The surface that the nanobody covers on sporulation initiation phosphotransferase F, from the Rhizobium/Agrobacterium group, is mostly helical, with loops at its edge. Exposed hydrophobic side chains lie there among charged ones, most of them acidic.

The target sequence is MHEAGLTVLVVEDEPIIRFTLTDVLEEAGYTVLEASNVLEAVAIIGKVHTISAVVTDIDMPGGLSGIDLVHMLDTCQQHISVIVTSGGHAPDTLHLPADARFFSKPYHFDDIFFALRAGFAAKAKSASRKRLSRSGG

The starting nanobody sequence is QVQLVESGGGLVQPGGSLRLSCAASRSISSIAAVGWYRQAPGKERESVASHRGGRPIEYADSVKGRFTISRDNAKNTVYLQMNSLKPEDTAVYYCTTAERDSPEPSWGQGTQVTVSS

The two are predicted to dock like this:
Amino acid sequence: MHEAGLTVLVVEDEPIIRFTLTDVLEEAGYTVLEASNVLEAVAIIGKVHTISAVVTDIDMPGGLSGIDLVHMLDTCQQHISVIVTSGGHAPDTLHLPADARFFSKPYHFDDIFFALRAGFAAKAKSASRKRLSRSGG
Amino acid sequence: QVQLVESGGGLVQPGGSLRLSCAASRSISSIAAVGWYRQAPGKERESVASHRGGRPIEYADSVKGRFTISRDNAKNTVYLQMNSLKPEDTAVYYCTTAERDSPEPSWGQGTQVTVSS
């Protein structure tokens, strides 16, 4: 059982991986949007305001990296939970935001599910503390 | 764990056609996605065509309009029909899929396609 109706954006340039992850997340009850590169992902984020999480590969070809996307989200879209996947690079060289969760490939889909649930819980708790702080005043 | 066996490669003249087949060891209707990749000498492996039920088929720009991916669930087989072949299509072609348990793709051993006069 999981958070039904939440929207997850999958950013992955490898079609077979992107398709499989999307299918598995949809079977788990998430609404899933897909992007094959960072520019497409940014366009979707700008149009769809209900995105609760982004699962992004950082080893994508092109002018913008998945790291650029992660930092943009940390700066501009802090309500979005971010999960990062990589083909084996150490995370300490990537300067990821503290709230981002990182998994080296190969990973199990259960890792992604647990990370999504943990991220949603953390964002909900942070939002509740904000409201209580204002009302308590 | 799905096993994949490619066949149908060979030597063909420019402008010719080939049909590649990929036999799967289990029902392909239970597999989330199937695709064809290729690797030319000295180049990185690239996606050629990817098929998933209920969603648009993705083709590489270099093959769009010339190649067609399809599947026959009754035969557990994926096909790549290659028309108007060019020398730059010369490569080893691999059938690939990812099972629902892991994003790690399964790969066949590949079949050689050579386009030469």

Both chains are numbered sequentially, without an antibody numbering scheme. All structures and binding effects described here come from computation rather than experiment.

Initially, the binder's CDR1 rests on target I16, F19 and T20, while its framework meets E14 and P15. CDR2 touches F19 and pairs with the target's charged R18, D23, E26 and E34. CDR3 extends from I16 to V24, E27 and the region around P106. Each step mutates the baseline, the best design so far, and is judged against it.

For T96→S, predicted affinity stays about level. Threonine in CDR3 lies against target I16, and serine, lacking its methyl group, only grazes it. The binder's Y37 gains contact with I16, which may compensate. The baseline keeps threonine.

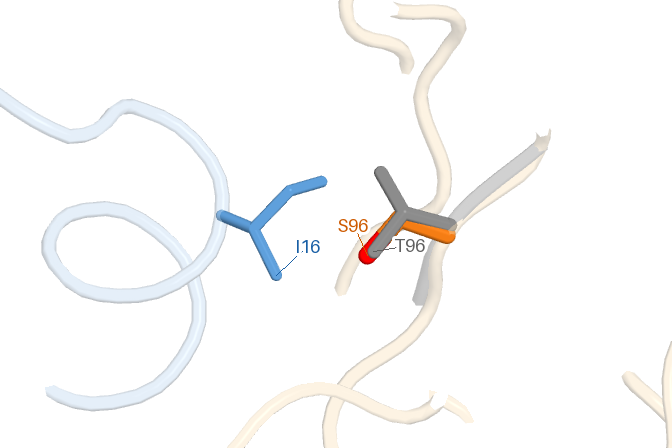
T96→S beside target I16, with the old side chain gray, the new one orange and target residues blue. Here and below, any dashes link polar atoms that lie close in one sampled model; the description keeps to bonds found in a majority of the models.

The A98→Q substitution enhances predicted affinity. Alanine at this CDR3 position simply touches target T20, whereas glutamine keeps that contact and adds a hydrogen bond, a plausible source of the gain. Nearby, binder P103 trades target Y107 and F109 for P106, and binder P105 reaches I16. Q98 enters the baseline.

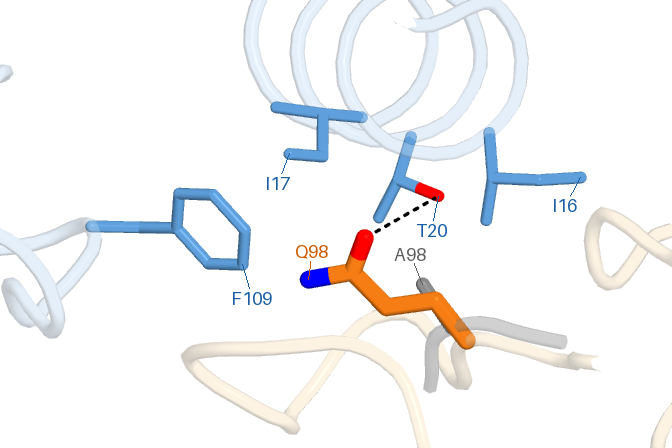
A98→Q with target I16, I17, T20 and F109.

Variant S50→G/R55→I/Q98→L/E99→S is modelled as a severely compromised binder. In CDR2, glycine gives up most of serine's contact with target P15 and F19, and isoleucine loses the salt bridge to E34. In CDR3, leucine touches I16, I17 and T20 but cannot hydrogen-bond, while position 99 remains marginal. The added hydrophobic contact apparently fails to cover the losses, though no single mutation can be blamed.

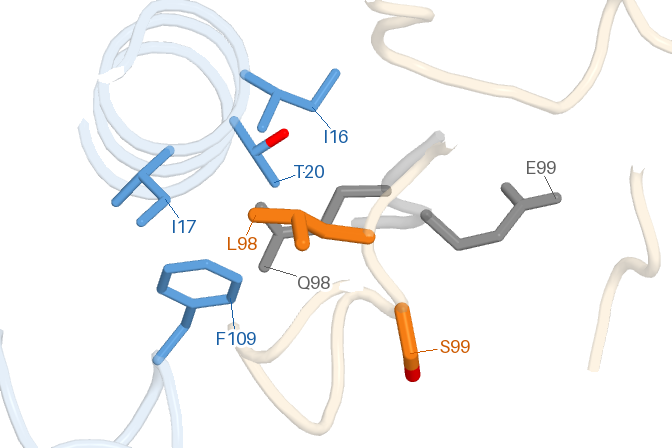
Q98→L and E99→S with target I16, I17, T20 and F109.

The A33→Y/S50→R/R55→G/E58→F change greatly hurts predicted binding. No reliable bound arrangement emerges, so only the old contacts offer clues. Binder A33 and S50 are small residues against target F19, where bulky replacements may not fit. The other two mutations remove the charges that pair with target E34 and R18. The baseline stands.

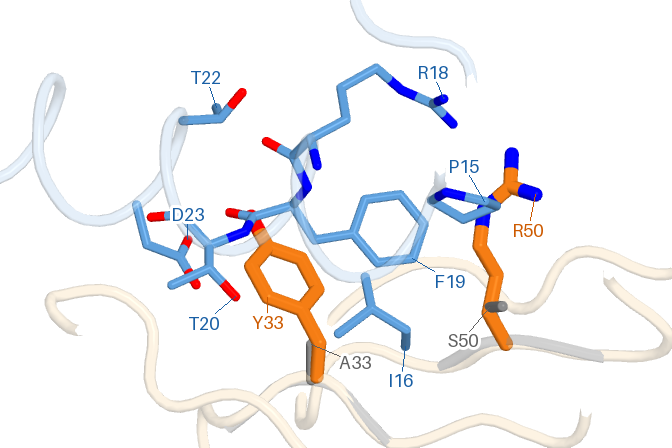
A33→Y and S50→R, laid onto the baseline pose, with target P15, I16, R18, F19, T20, T22 and D23.

P105→G appears, in the model, to impair binding. The proline ring in CDR3 lies against target I16 and I17, while glycine makes no lasting contact, and binder A33 also loses F19. Proline probably offers both a nonpolar surface and a restrained backbone, and it is retained.

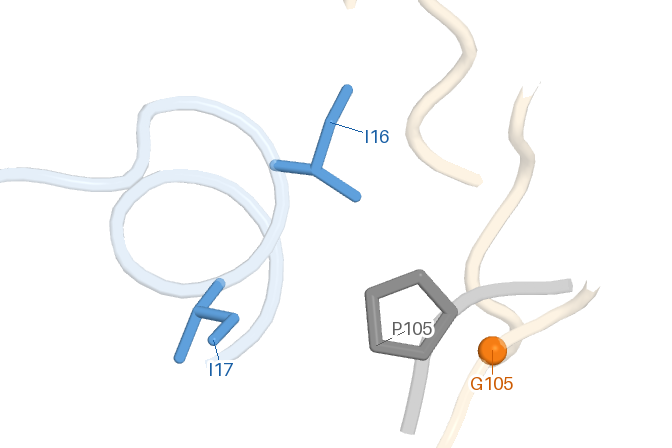
P105→G with target I16 and I17.

The prediction for R55→K is that binding improves. This CDR2 position stays positive, but its salt bridge moves from target E34 to E26, while binder R52 loses its bridge to D23. Lysine may suit the local geometry better, although the contacts do not explain the gain. K55 is carried forward.

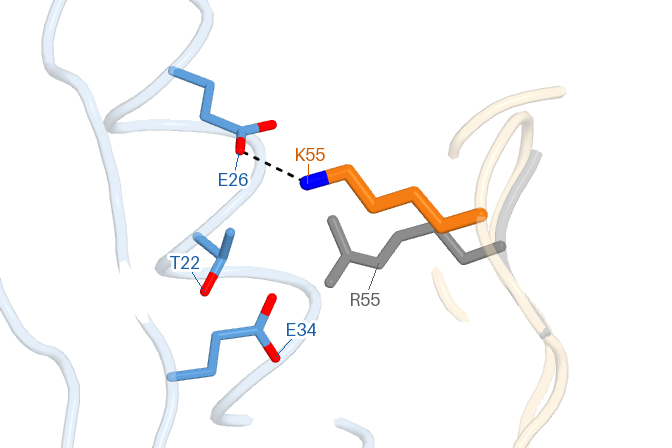
R55→K with target T22, E26 and E34.

For R100→K, computed affinity is essentially unchanged. Both side chains reach from CDR3 to form salt bridges with target D23 and E27, and both touch V24. A long, positive side chain of either kind seems to serve, and the baseline keeps arginine.

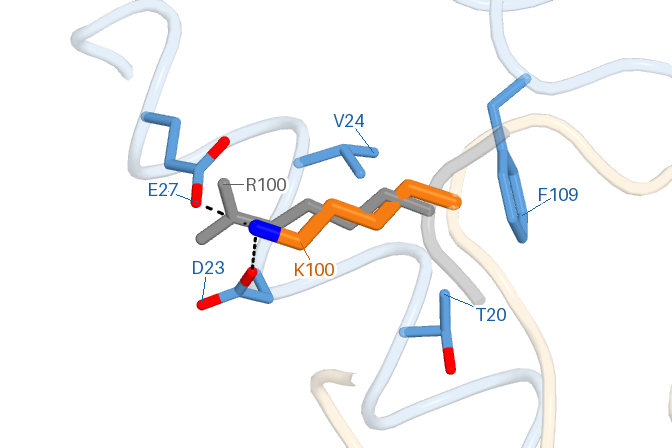
R100→K with target T20, D23, V24, E27 and F109.

The combined substitution I31→V/S50→V/G53→S raises predicted affinity. Neither V31 in CDR1 nor S53 in CDR2 holds a steady contact. Serine at 50 touches target F19 in this baseline, while valine covers both P15 and F19, and binder E58 also gains P15. A small nonpolar side chain suits that hydrophobic pair, making V50 the likeliest contributor, though this step does not isolate it. All three mutations are kept.

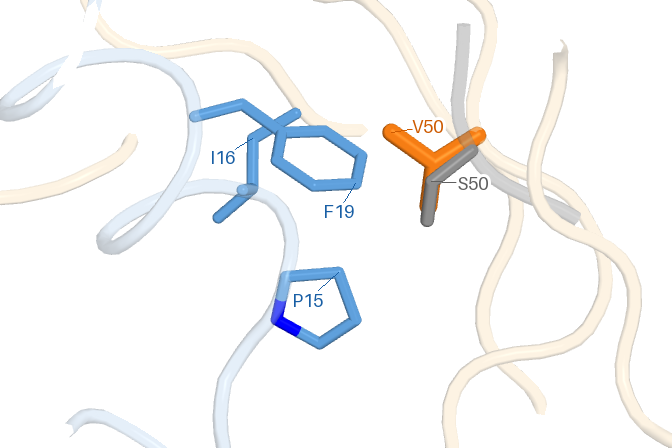
S50→V with target P15, I16 and F19.

Variant R100→S behaves in the model as a much poorer binder, with no dependable placement on the target. Serine is too short and lacks the charge to reproduce arginine's bridges to target D23 and E27. This particular baseline seems to rely on those interactions, and R100 stays.

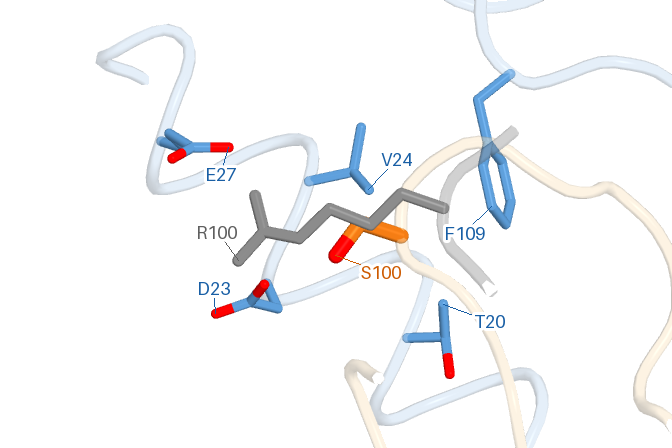
R100→S, laid onto the baseline pose, with target T20, D23, V24, E27 and F109.

The A33→D/R52→L/Q98→E/R100→Y change is expected to hurt binding badly, and the complex cannot be modelled with confidence. The binder loses the arginines that pair with target E34, D23 and E27, and acquires carboxylates where it touched F19, T20 and F109. Such a negative shift plausibly suits this acidic and hydrophobic surface poorly, but the individual effects are unresolved.

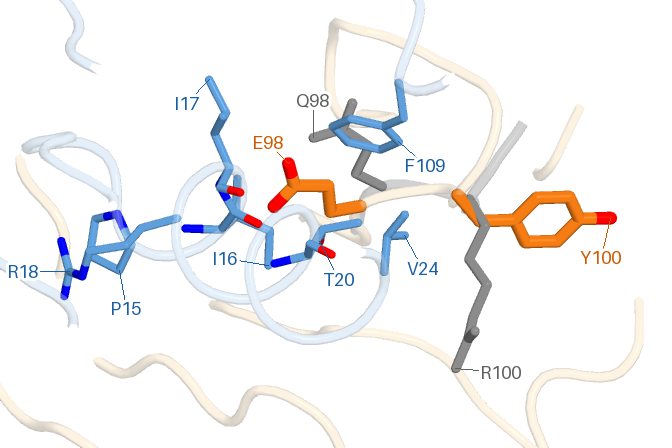
R100→Y and Q98→E, laid onto the baseline pose, with target P15, I16, I17, R18, T20, V24 and F109.

A33→L/R52→H/T96→Y appears to impair predicted binding sharply. Leucine adds target I16 to alanine's contact with F19, and tyrosine stays on I16. Histidine keeps F19 and hydrogen-bonds to D23, but gives up arginine's bridge to E34. Elsewhere, binder Q98 loses T20 and E58 loses P15. The larger side chains may push neighbours away from the helix, and none is adopted.

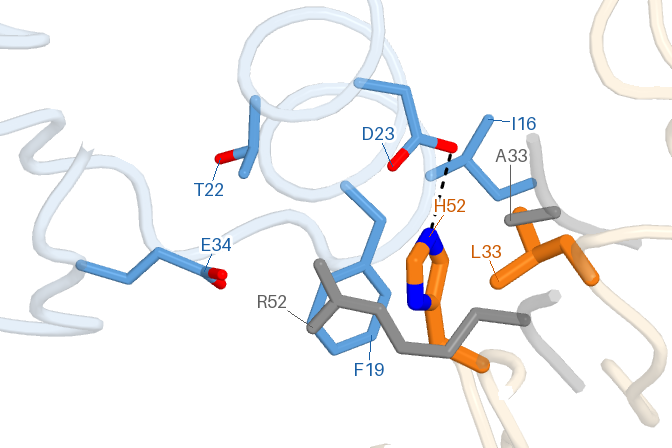
R52→H and A33→L with target I16, F19, T22, D23 and E34.

For R52→Y/T97→Q/R100→Y, the forecast is that binding deteriorates greatly. Y52 lies across target P15, I16 and F19, Y100 touches V24 and hydrogen-bonds to D23, and position 97 loses its faint contact with I16. The salt bridges of both arginines disappear, and the nanobody shifts on the target. The aromatic contacts may therefore come at the expense of its original seating. The baseline is unchanged.

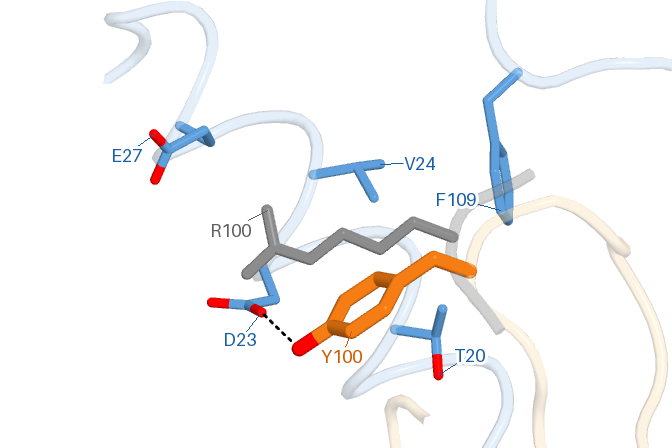
R100→Y with target T20, D23, V24, E27 and F109.

With S102→E, predicted affinity holds about level. Either residue at this CDR3 position only brushes target F109, so the added charge probably has little to interact with. Serine remains in the baseline.

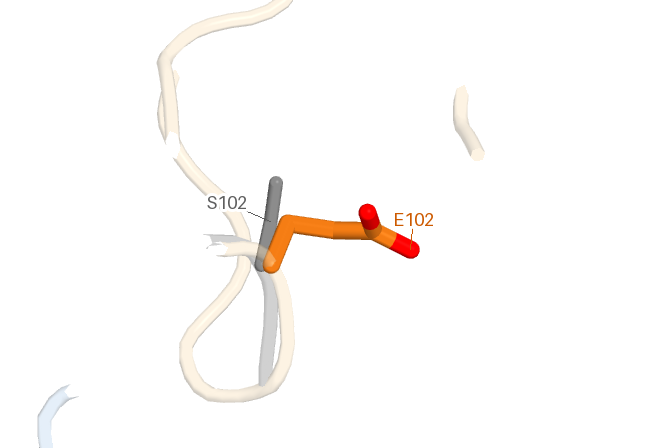
S102→E, with no target residue close enough to be drawn.

The triple substitution V50→S/K55→R/Q98→A strongly reduces predicted affinity. It restores three starting residues. Serine still touches target P15 and F19, arginine bridges to E34 as well as E26, and alanine keeps T20 but loses F109. These contacts alone hardly explain so large a fall, but it agrees with the earlier gains in the opposite direction. The reversions are discarded.

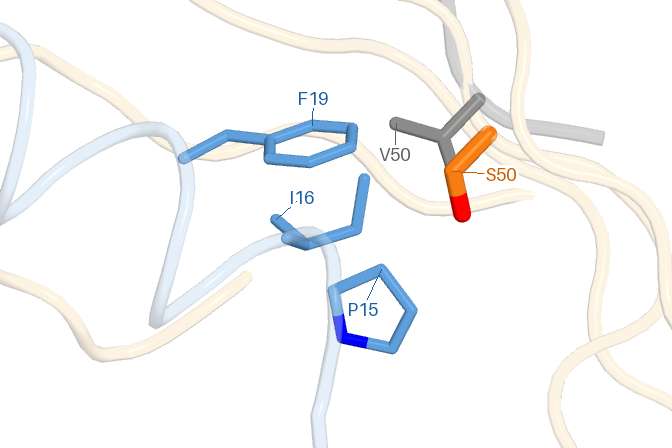
V50→S with target P15, I16 and F19.

Variant V34→W/K55→G/R100→S/S102→E is predicted to be an improved binder. Binder W34 in CDR1 and E102 remain at the fringe of target I16 and F109, respectively. G55 gives up the bridge to E26, and S100 those to D23 and E27. Meanwhile, binder R52 switches its salt bridge from target E34 to D23, and A32 gains T20.

R100→S is very damaging in the model on its own, so its effect depends on the accompanying mutations. R52 may take over at D23, and the largely noncontacting tryptophan may reshape the loops, but neither idea is tested separately. All four mutations join the baseline.

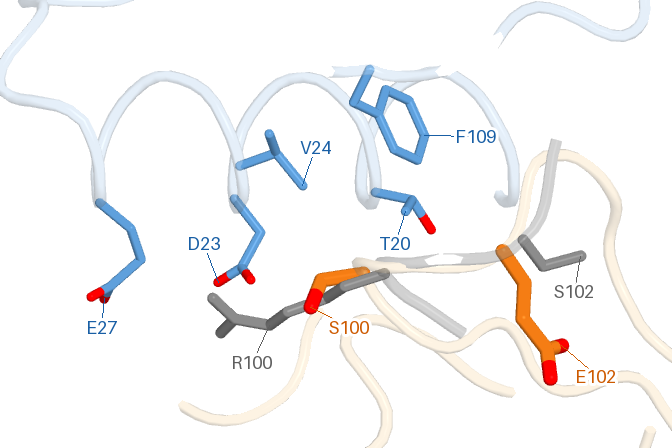
R100→S and S102→E with target T20, D23, V24, E27 and F109.

The V50→S change, made alone, hurts predicted binding. Both residues touch target P15, I16 and F19, but with serine the binder loses Y37's hydrogen bond to the I16 backbone and Q98's contact with I16. Valine probably fills this hydrophobic site better and steadies its neighbours. This isolated comparison supports V50, which is kept.

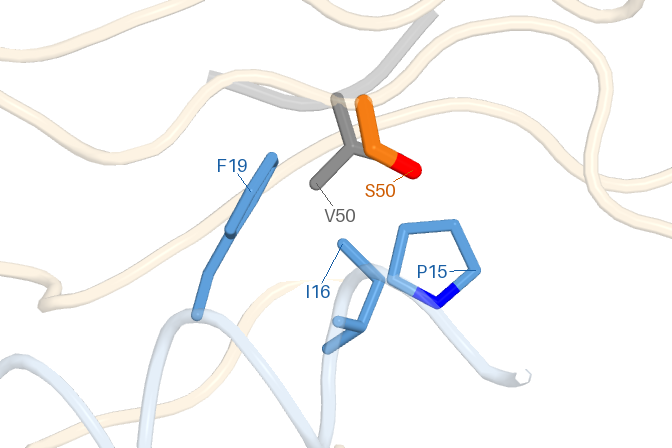
V50→S with target P15, I16 and F19.

E58→Q appears to have little effect on computed binding. In CDR2, the salt bridge to target R18 becomes a hydrogen bond, while contact with F19 persists and P15 is added. A neutral polar partner seems sufficient here, and the baseline keeps glutamate.

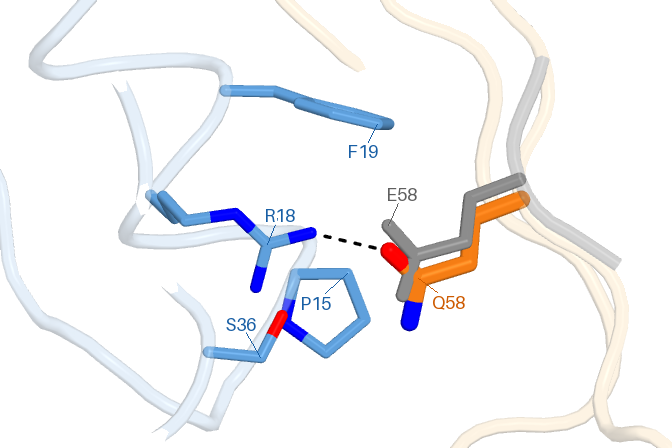
E58→Q with target P15, R18, F19 and S36.

The best design overall is thus I31→V/V34→W/S50→V/G53→S/R55→G/A98→Q/R100→S/S102→E. It is predicted to bind far better than the starting nanobody, with a confidently modelled interface.

Its sequence is QVQLVESGGGLVQPGGSLRLSCAASRSISSVAAWGWYRQAPGKERESVAVHRSGGPIEYADSVKGRFTISRDNAKNTVYLQMNSLKPEDTAVYYCTTQESDEPEPSWGQGTQVTVSS

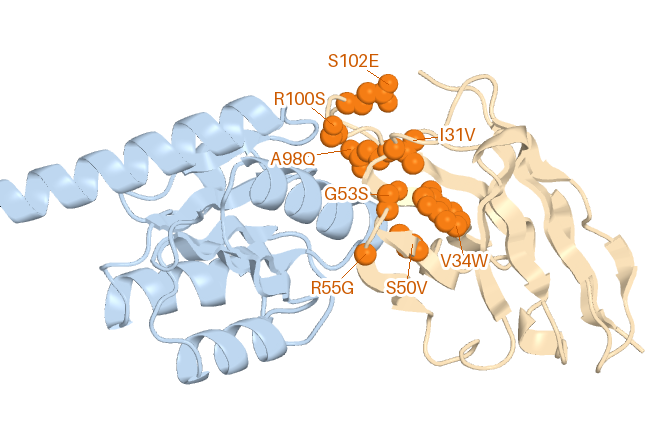
The final complex, with the target pale blue, the binder pale orange and side chains that differ from the start as orange spheres.

The predictions favor a binder that closely covers target P15, I16, F19 and T20. On the binder, this means a small hydrophobic valine at 50, proline at 105 against I16, and glutamine at 98 to hydrogen-bond with T20. Framework Y37 adds hydrogen bonds to target E14 and the I16 backbone, while binder P103 and E104 rest on the P106 loop. Position 96 accepts threonine or serine, 58 accepts glutamate or glutamine opposite target R18, and 102 tolerates serine or glutamate.

The target's acidic edge appears to want a positive partner, supplied in the final design by R52, which lies on F19 and bridges to D23 and E26. Every variant replacing R52 or A33 fares much worse in the predictions, although always alongside other mutations. The results argue against glycine at 105, serine at 50, and combinations that crowd the hydrophobic centre or remove both R52 and R100. They also caution against dropping the charge at 100 in isolation, since serine there is favored only together with the changes at 34, 55 and 102.